The target is a DUF4404 domain-containing protein from Roseimaritima.

Target sequence: MTNERLNALLTALHAELESAETLDEQQAAQLKQTLDELKEKLPEEEAESGLVSRLRESAQQFEETHPQLTHTIGSLADALAQIGI

Starting antibody Fv, numbered sequentially along each chain: VH: QVQLPESGPRLVKPSETLSLTCSVSGESISNSSFGWTWIRQHPGKGLEWIGNIQYDGSTNYSPSLKTRLTISIDTSKNQFYLRLNSATAADTAVYYCARDVLLQLKGGTIVIDIDVWGQGTTVTVSS VL: DIVMTQSPLSLPVTPGEPASISCRSSQSLRYSIALSLLDWYLQKPGQSPQLLIYLGSFRDSGVPDRFSGSGSGTYFTLKISRVEAEDVGVYYCMQSYQLPLTFGQGTKVEIK

The predicted pose of the binder on its target:
């Protein structure tokens, strides 16, 4: 995979997190799994990048605005914190 | 600056084997970011995916062709190949080699897109 | 196999005006919650196809910003905001959600 395609994938995931009003438990689990797998493809230099920080921030904002859904399916922010922080 | 010229015979007799070579320049065929694909276009028609071979030598074939189809790779020459046995007039087409951009996940490998295409070579199957 | 259906199949356009092409898949192309495995290609007269849009909406390097892709699930649209003479050719959508990779029938864009 090229870095351009990886950045596009992460951007698409970020946009989905920002636009989602609700996620069911299965959707949130799929999102968490996808984020974990894409994190493993990031170069170490880009793991500290603004893109990873934006993803983490977006996941936290989603959790703050959807506390009942997030409580049911676990924390997206916890999955993102495992990106090598 | 990646280039993918196709080469091989332009005329193939019915029942013989259609064989094509793609010579890759500007990129290593062993790069795990990419797969290598054959696509054809019949006269006046759209595009048909034939199959691919990935950096690790694994292959995927179109179900309609797989009983006659072999795709192989030679990393020392930076080339990959198409062989289609028992050619018929229905195999007359423009043949393209192309590069797949791959995403490797634990559940499998995904093709994201086909970002570089060869110029195409016309193969006619006729007596 | 996933069937990709394009509309229209022929699209005469006047330079400077917008154009829109749709692509419908026989099943969802969402790999996960956010990924649409749908591309758009242009084949100009006498040339091989070239990638325009990947992942539903991302322009490949060097593609002008008058091209945009949108949609999700089973319905996708390619738009050209202001058609230029160099935009003529056949446009194909392609799904990479599952093998075999399959293309739409093509939409021929030509100047009227």
């Amino acid at each position: 995979m090229t870095n351009e395609r990886l950045n596009a994938l992460l951007t698409a995931l970020h946009a989905e997190l920002e636009s989602a009003e609700t996620l069911d438990e299965q959707q949130a689990a799929q999102l968490k799994q996808t984020l974990d797998e894409l994190k493993e493809k990031l170069p170490e230099e880009e793991a500290e990048s603004g893109l990873v920080s934006r993803l983490r921030e977006s996941a936290q904002q989603f959790e703050e605005t959807h506390p009942q859904l997030t409580h049911t399916i676990g924390s997206l922010a916890d999955a993102l914190a495992q990106i090598g922080i | 600056q990646v280039q993918l010229p196709e080469s091989g015979p332009r005329l193939v007799k019915p029942s013989e084997t259609l064989s094509l070579t793609c010579s890759v320049s500007g990129e290593s065929i062993s790069n795990s970011s990419f797969g290598w694909t054959w696509i054809r276009q019949h006269p006046g028609k759209g595009l048909e995916w034939i199959g691919n071979i990935q950096y690790d030598g694994s292959t995927n074939y179109s179900p309609s062709l797989k009983t006659r189809l072999t795709i192989s790779i030679d990393t020392s020459k930076n080339q990959f190949y198409l062989r289609l046995n028992s050619a018929t007039a229905a195999d007359t087409a423009v043949y393209y080699c192309a590069r797949d951009v791959l995403l490797q996940l634990k559940g499998g490998t995904i093709v994201i897109d086909i970002d570089v295409w060869g110029q195409g070579t016309t193969v006619t199957v006729s007596s | 196999d996933i069937v990709m259906t394009q509309s229209p199949l022929s699209l005469p356009v006047t330079p400077g005006e917008p154009a829109s092409i749709s692509c419908r898949s026989s099943q969802s192309l969402r790999y996960s919650i956010a990924l649409s495995l749908l591309d758009w290609y242009l084949q100009k007269p006498g040339q091989s196809p070239q990638l325009l849009i990947y992942l539903g909406s991302f322009r490949d390097s060097g593609v002008p910003d008058r091209f945009s892709g949108s949609g999700s699930g089973t319905y996708f649209t390619l738009k050209i905001s202001r058609v230029e003479a160099e935009d003529v050719g056949v446009y194909y959508c392609m799904q990479s959600y599952q093998l075999p990779l399959t293309f739409g029938q093509g939409t021929k864009v030509e100047i009227k």

All structures and binding effects here come from computation, and none has been measured.

## Variant 1: heavy D113E

Heavy D113, in CDR-H3, forms a salt bridge with target R5. With D113E, predicted binding goes down sharply.

The variant cannot be placed on the target with confidence. Glutamate keeps the charge but is one methylene longer, so this bridge may depend on exact reach. The starting design remains the current lead.

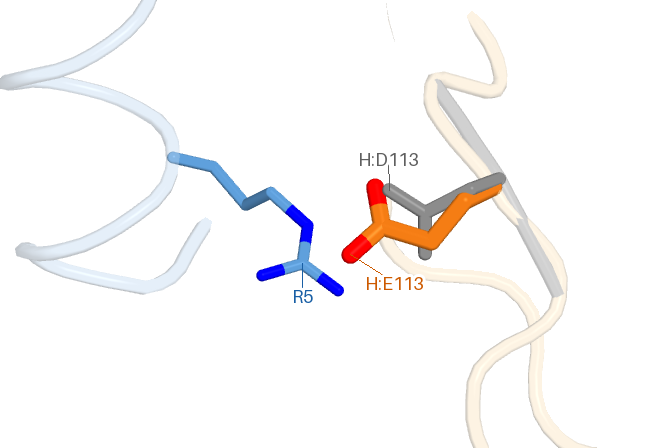
Heavy D113E near target R5, with the variant overlaid on the earlier pose, the old side chain gray, the new one orange and the target blue. Throughout, dashed lines are the polar contacts of just the one model drawn; the text follows the consensus of the predictions, so the two can differ.

## Variant 2: light Y54D

Light Y54, a framework residue, lies against target R5 and A8. After Y54D, the modelled interface is plausibly far less stable.

No reliable pose emerges. Although aspartate could in principle pair with an arginine, it probably cannot replace the broad surface of a ring. The edit is dropped.

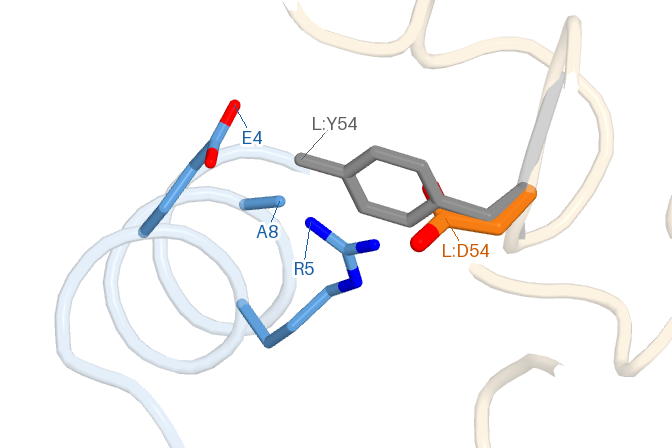
Light Y54D with target E4, R5 and A8, the variant overlaid on the earlier pose.

## Variant 3: light D60L

Light D60, in CDR-L2, makes a salt bridge with target R5 but also sits near the like charge of E4. After D60L, the predicted affinity is much higher.

Leucine only grazes those residues. Heavy D115 now forms a salt bridge with R5, and light Y54 hydrogen-bonds to the E4 backbone. The pose also shifts, with heavy L105 moving from target E37 to S75 and D78. Relief of charge repulsion is a likely cause, since leucine itself adds little contact. This variant becomes the current lead.

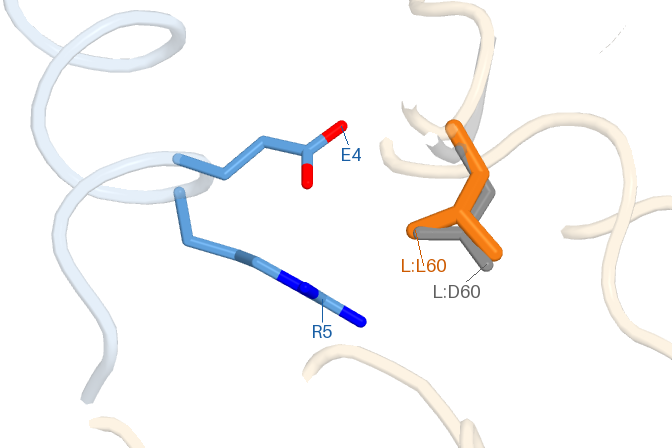
Light D60L with target E4 and R5, the old binder overlaid on the new pose.

## Variant 4: light Y31R

Light Y31, in CDR-L1, rests against target H71 and S75, hydrogen-bonds to S75, and reaches Q68 through its backbone. With Y31R, the computed affinity worsens greatly.

Arginine finds no lasting contact. Heavy S32 and L102 also lose their backbone bonds to target Q82, and heavy L105 leaves D78. A flat ring may brace the binder against this helix in a way that a flexible, charged chain cannot. The edit is discarded.

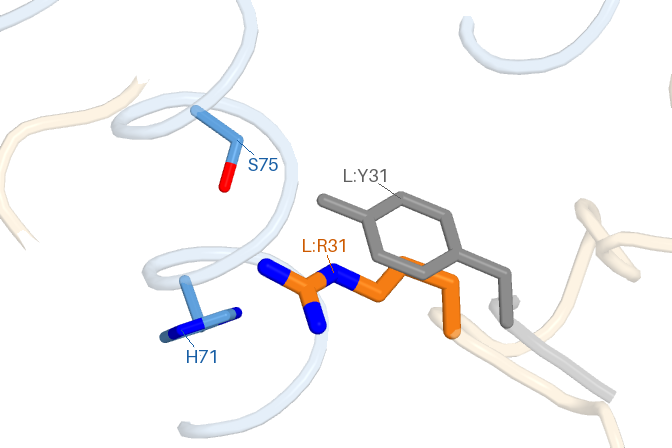
Light Y31R with target H71 and S75.

## Variant 5: light R59Y

Light R59, in CDR-L2, only brushes target E4. In the R59Y mutant, predicted binding is greatly diminished.

Tyrosine brushes E4 just as lightly, while heavy D115 loses its packing against target R5 and heavy S32 its bond to Q82. The local contacts do not explain so large a loss, though a positive charge near E4 may help at a distance. R59 stays.

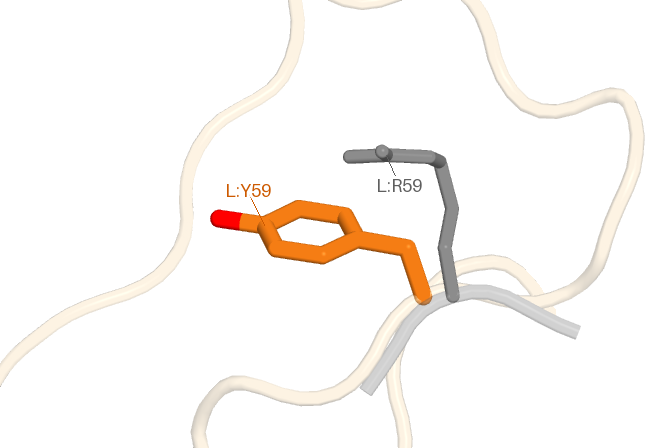
Light R59Y, with no target residue close enough to be drawn.

## Variant 6: heavy L105R

Heavy L105, in CDR-H3, leans on target S75 and D78. With L105R, predicted binding goes up.

Arginine keeps that packing and adds a hydrogen bond to S75 and a salt bridge with D78, although heavy I112 slips off target M1. The leucine was facing a polar, acidic patch, which a long cationic side chain probably suits better. This is now the current lead.

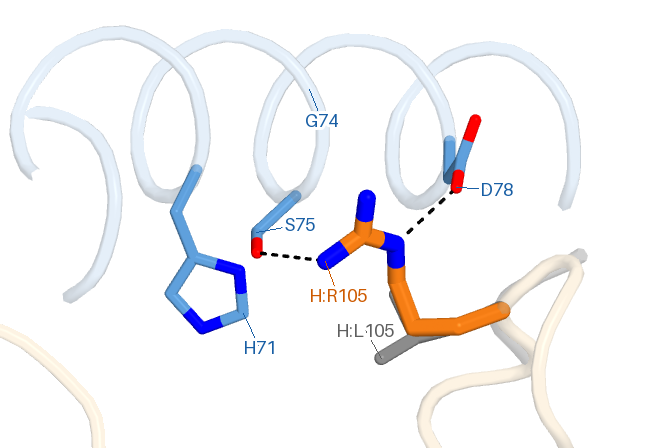
Heavy L105R with target H71, G74, S75 and D78.

## Variant 7: heavy S33K/R105E, light Y31S/L60I

Heavy S33 hydrogen-bonds to the backbone of target M1, and heavy R105 engages S75 and D78. Light Y31 contacts H71 and S75, while light L60 skims E4 and R5. After these edits, the computed interface is plausibly much less stable.

There is no trustworthy pose to inspect. R105E would set an acid against target D78, and Y31S removes a ring, but neither can be singled out. None of the edits is kept.

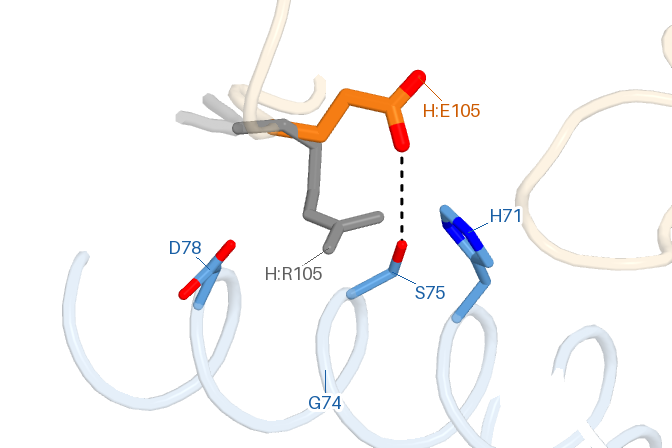
Heavy R105E with target H71, G74, S75 and D78.

## Variant 8: heavy F34L, light R30Y/Y31F/L35V

Heavy F34 touches target T2. In the light chain, R30 grazes target Q68, Y31 holds H71 and S75, and L35 sits against A12. After these edits, the predicted affinity is lower.

Heavy L34 loses T2, light Y30 settles against Q68, and light V35 hardly reaches A12. Light F31 keeps the ring contacts but has no hydroxyl to bond with S75. Heavy R105 also loses its S75 bond and its packing there and at D78. A looser hold around S75 may be responsible, though the edits cannot be separated here. The current lead stands.

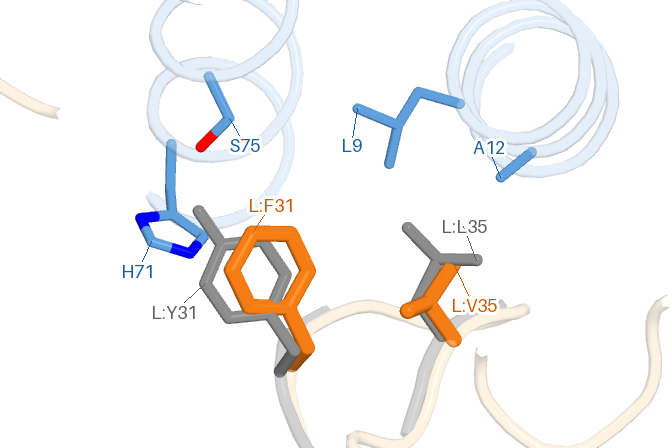
Light Y31F/L35V with target L9, A12, H71 and S75.

## Variant 9: heavy L103Y, light Y54K/L55V/L60R

Heavy L103 nestles against target M1 and A79. Light Y54 covers target E4, R5 and A8, while light L55 and L60 make glancing contacts with the same stretch. With this set, the expected affinity worsens greatly.

The model gives no dependable pose. Tyrosine may crowd the space that held heavy L103, and Y54K trades a ring for a positive charge beside target R5. Both explanations remain guesses, and the set is dropped.

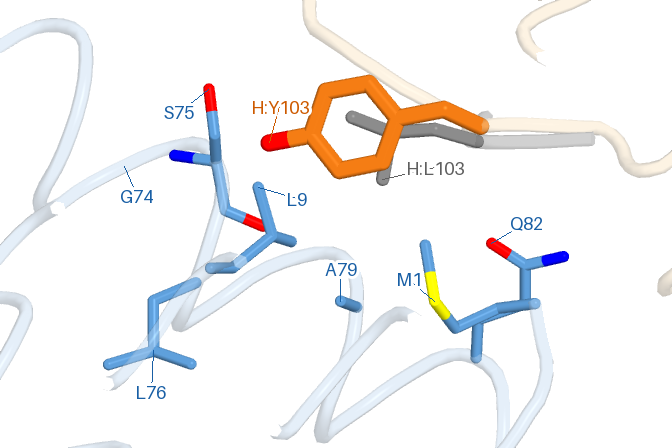
Heavy L103Y with target M1, L9, G74, S75, L76, A79 and Q82, the variant overlaid on the earlier pose.

## Variant 10: heavy F34L

Here the CDR-H1 residue heavy F34, which touches target T2, changes alone. In the F34L mutant, predicted binding is essentially preserved.

Leucine makes no steady contact, but heavy V101 takes up T2, perhaps compensating. This suggests that the loss in variant 8 involves its light-chain edits. With no gain, F34L is not carried forward.

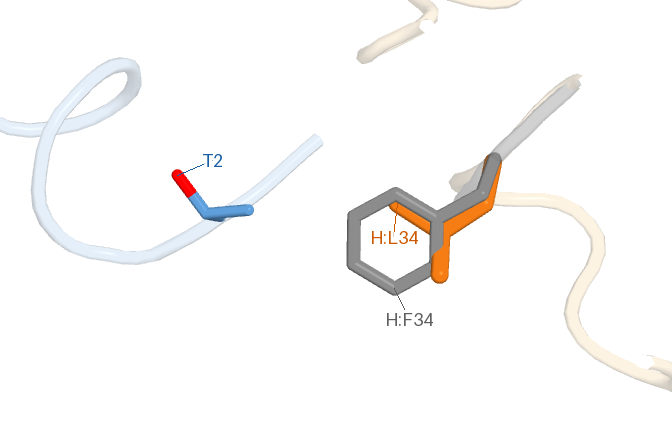
Heavy F34L with target T2.

## Variant 11: light Y31D

Light Y31 lies against target H71 and S75, bonding to H71 through its backbone and also to S75. With Y31D, predicted binding goes down steeply.

Aspartate has no persistent partner, heavy R105 loses its salt bridge with target D78, and light I33 leaves E16. New contacts, including a backbone bond from heavy K106 to D78, do not make up for this. Since both charges fare badly here, losing the tyrosine probably matters more than the sign of its replacement. Y31 stays.

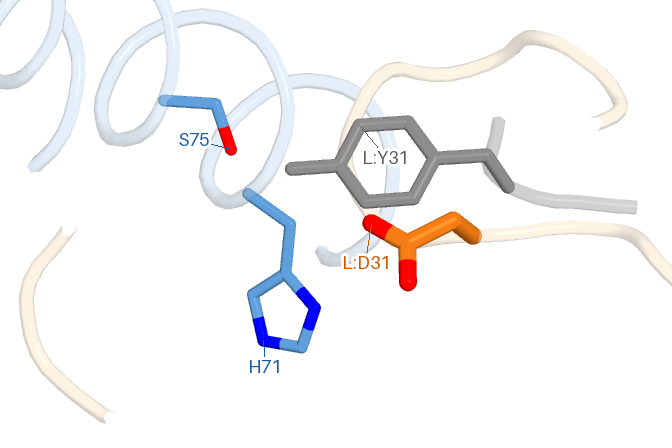
Light Y31D with target H71 and S75.

## Variant 12: heavy Q54Y/L102Y, light S32A/A34L

Heavy Q54, in CDR-H2, has no regular target contact, and heavy L102 bonds through its backbone to target M1 and Q82. Light S32 and A34 both hydrogen-bond to target E16, and A34 also touches A12 and E16. After these edits, the modelled interface is plausibly more stable.

Heavy Y54 still makes no steady contact, and heavy Y102 keeps the backbone bonds. The light-chain bonds to E16 disappear, but light L34 now covers target A12 and A15. Heavy V101 and L103 gain contact with T2 and D78, respectively. Leucine over small alanines is an appealing hydrophobic fit, yet no variant isolates it. All the edits pass into the current lead.

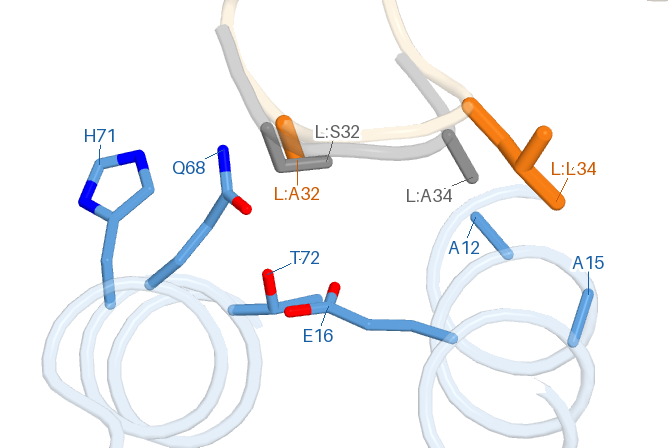
Light A34L/S32A with target A12, A15, E16, Q68, H71 and T72.

## Variant 13: heavy F34Y

Heavy F34 still rests on target T2. After F34Y, the predicted affinity is about the same.

Tyrosine keeps the contact, and its hydroxyl finds no target partner. Together with the leucine result, this suggests a tolerant position. The current lead keeps F34.

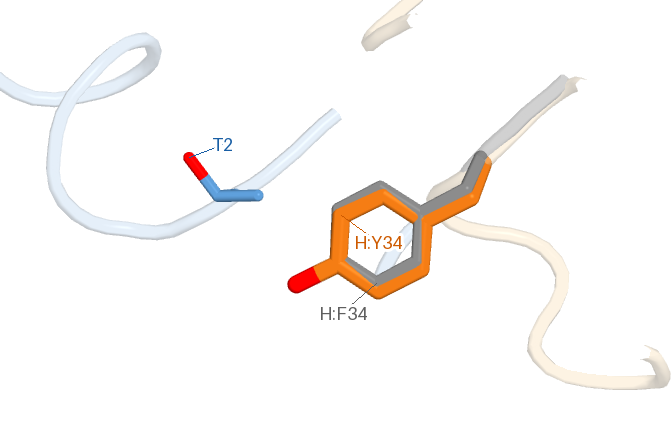
Heavy F34Y with target T2.

## Variant 14: heavy Q104L, light I33N/L35I/F58V

Heavy Q104 lies against target Q82 and bonds to it through its backbone. Light I33 touches target E16, L35 touches A12, and F58 spans A8 and T11. With these edits, the computed affinity worsens markedly.

Heavy L104 still touches Q82, but both it and heavy Y102 lose their backbone bonds there, and heavy R105 loses its bond to S75. Light N33 turns to target Q68, I35 moves to L9, and V58 reaches only A8. A displaced CDR-H3 and reduced coverage by light V58 could both contribute. The set is not kept.

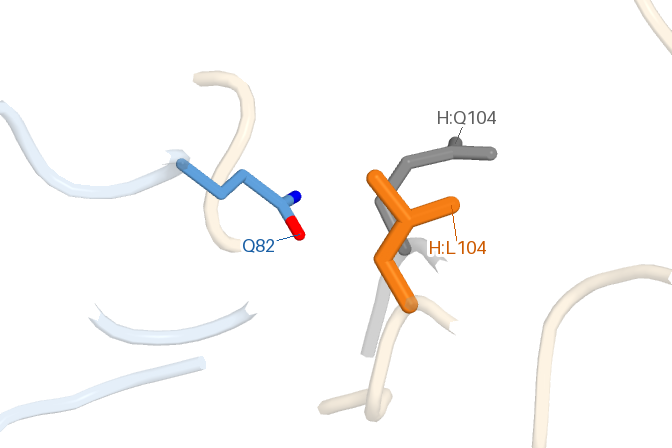
Heavy Q104L with target Q82.

## Variant 15: heavy Y102A/D115N, light Y31H/L60V

Heavy Y102 makes backbone bonds to target M1 and Q82, and heavy D115 pairs with R5. Light Y31 holds H71 and S75, while light L60 skims E4 and R5. In this mutant, predicted binding is strongly diminished.

Heavy A102 loses the backbone bonds, neutral heavy N115 cannot form the salt bridge, and light H31 shifts to target T72. Light V60 only grazes E4. Light R30 gains a salt bridge with target E16, but this apparently cannot offset several anchors loosening together. The edits are discarded, with no single one identifiable as the cause.

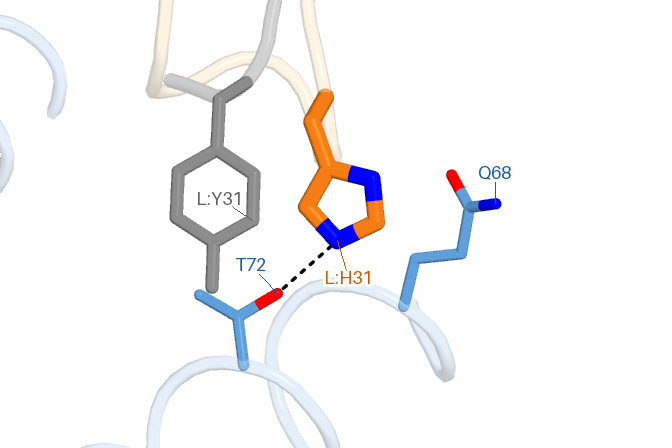
Light Y31H with target Q68 and T72, the old binder overlaid on the new pose.

## Variant 16: light Y54F

Light Y54 covers target E4, R5 and A8 and hydrogen-bonds to the E4 backbone. With Y54F, predicted binding stays roughly put.

Phenylalanine gives up the hydrogen bond but retains the packing. Set beside Y54D, this suggests that the ring matters and the hydroxyl is dispensable. The current lead is unchanged.

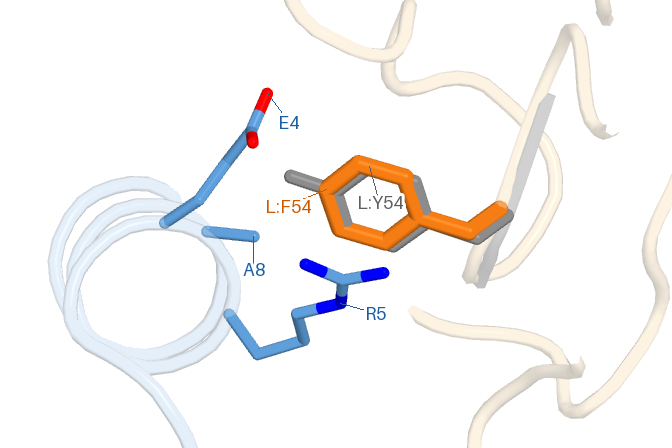
Light Y54F with target E4, R5 and A8.

## The final design

The best design overall is variant 12, which carries heavy Q54Y/L102Y/L105R and light S32A/A34L/D60L. Its modelled interface is confident, and it is predicted to bind far better than the start.

Final sequence: VH: QVQLPESGPRLVKPSETLSLTCSVSGESISNSSFGWTWIRQHPGKGLEWIGNIYYDGSTNYSPSLKTRLTISIDTSKNQFYLRLNSATAADTAVYYCARDVYLQRKGGTIVIDIDVWGQGTTVTVSS VL: DIVMTQSPLSLPVTPGEPASISCRSSQSLRYAILLSLLDWYLQKPGQSPQLLIYLGSFRLSGVPDRFSGSGSGTYFTLKISRVEAEDVGVYYCMQSYQLPLTFGQGTKVEIK

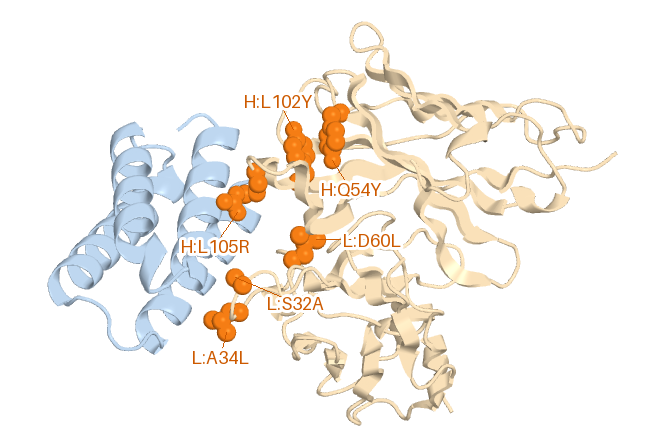
The whole final complex, with the target pale blue, the binder pale orange and side chains that differ from the start as orange spheres.

## What this target wants

Around target R5, the predictions favor aspartates at heavy 113 and 115, although only the first is tested alone. They also favor an aromatic ring at light 54 and leucine over aspartate at light 60, beside target E4.

On the helix bearing target H71, S75 and D78, they favor tyrosine at light 31 and arginine at heavy 105. Heavy 102 to 104 hold target M1 and Q82, largely through backbone bonds, so that loop's shape appears worth preserving. Hydrophobic side chains at light 34, 35 and 58 cover target A8, T11, A12 and A15, though the evidence for them comes only from combined edits. Heavy 34 accepts phenylalanine, tyrosine or leucine.

The predictions argue against lengthening heavy D113, replacing the ring at light 31 or 54 with a charged side chain, and putting an acid next to target E4 or, less certainly, D78. They also favor leaving light R59 in place, even though it makes so little direct contact.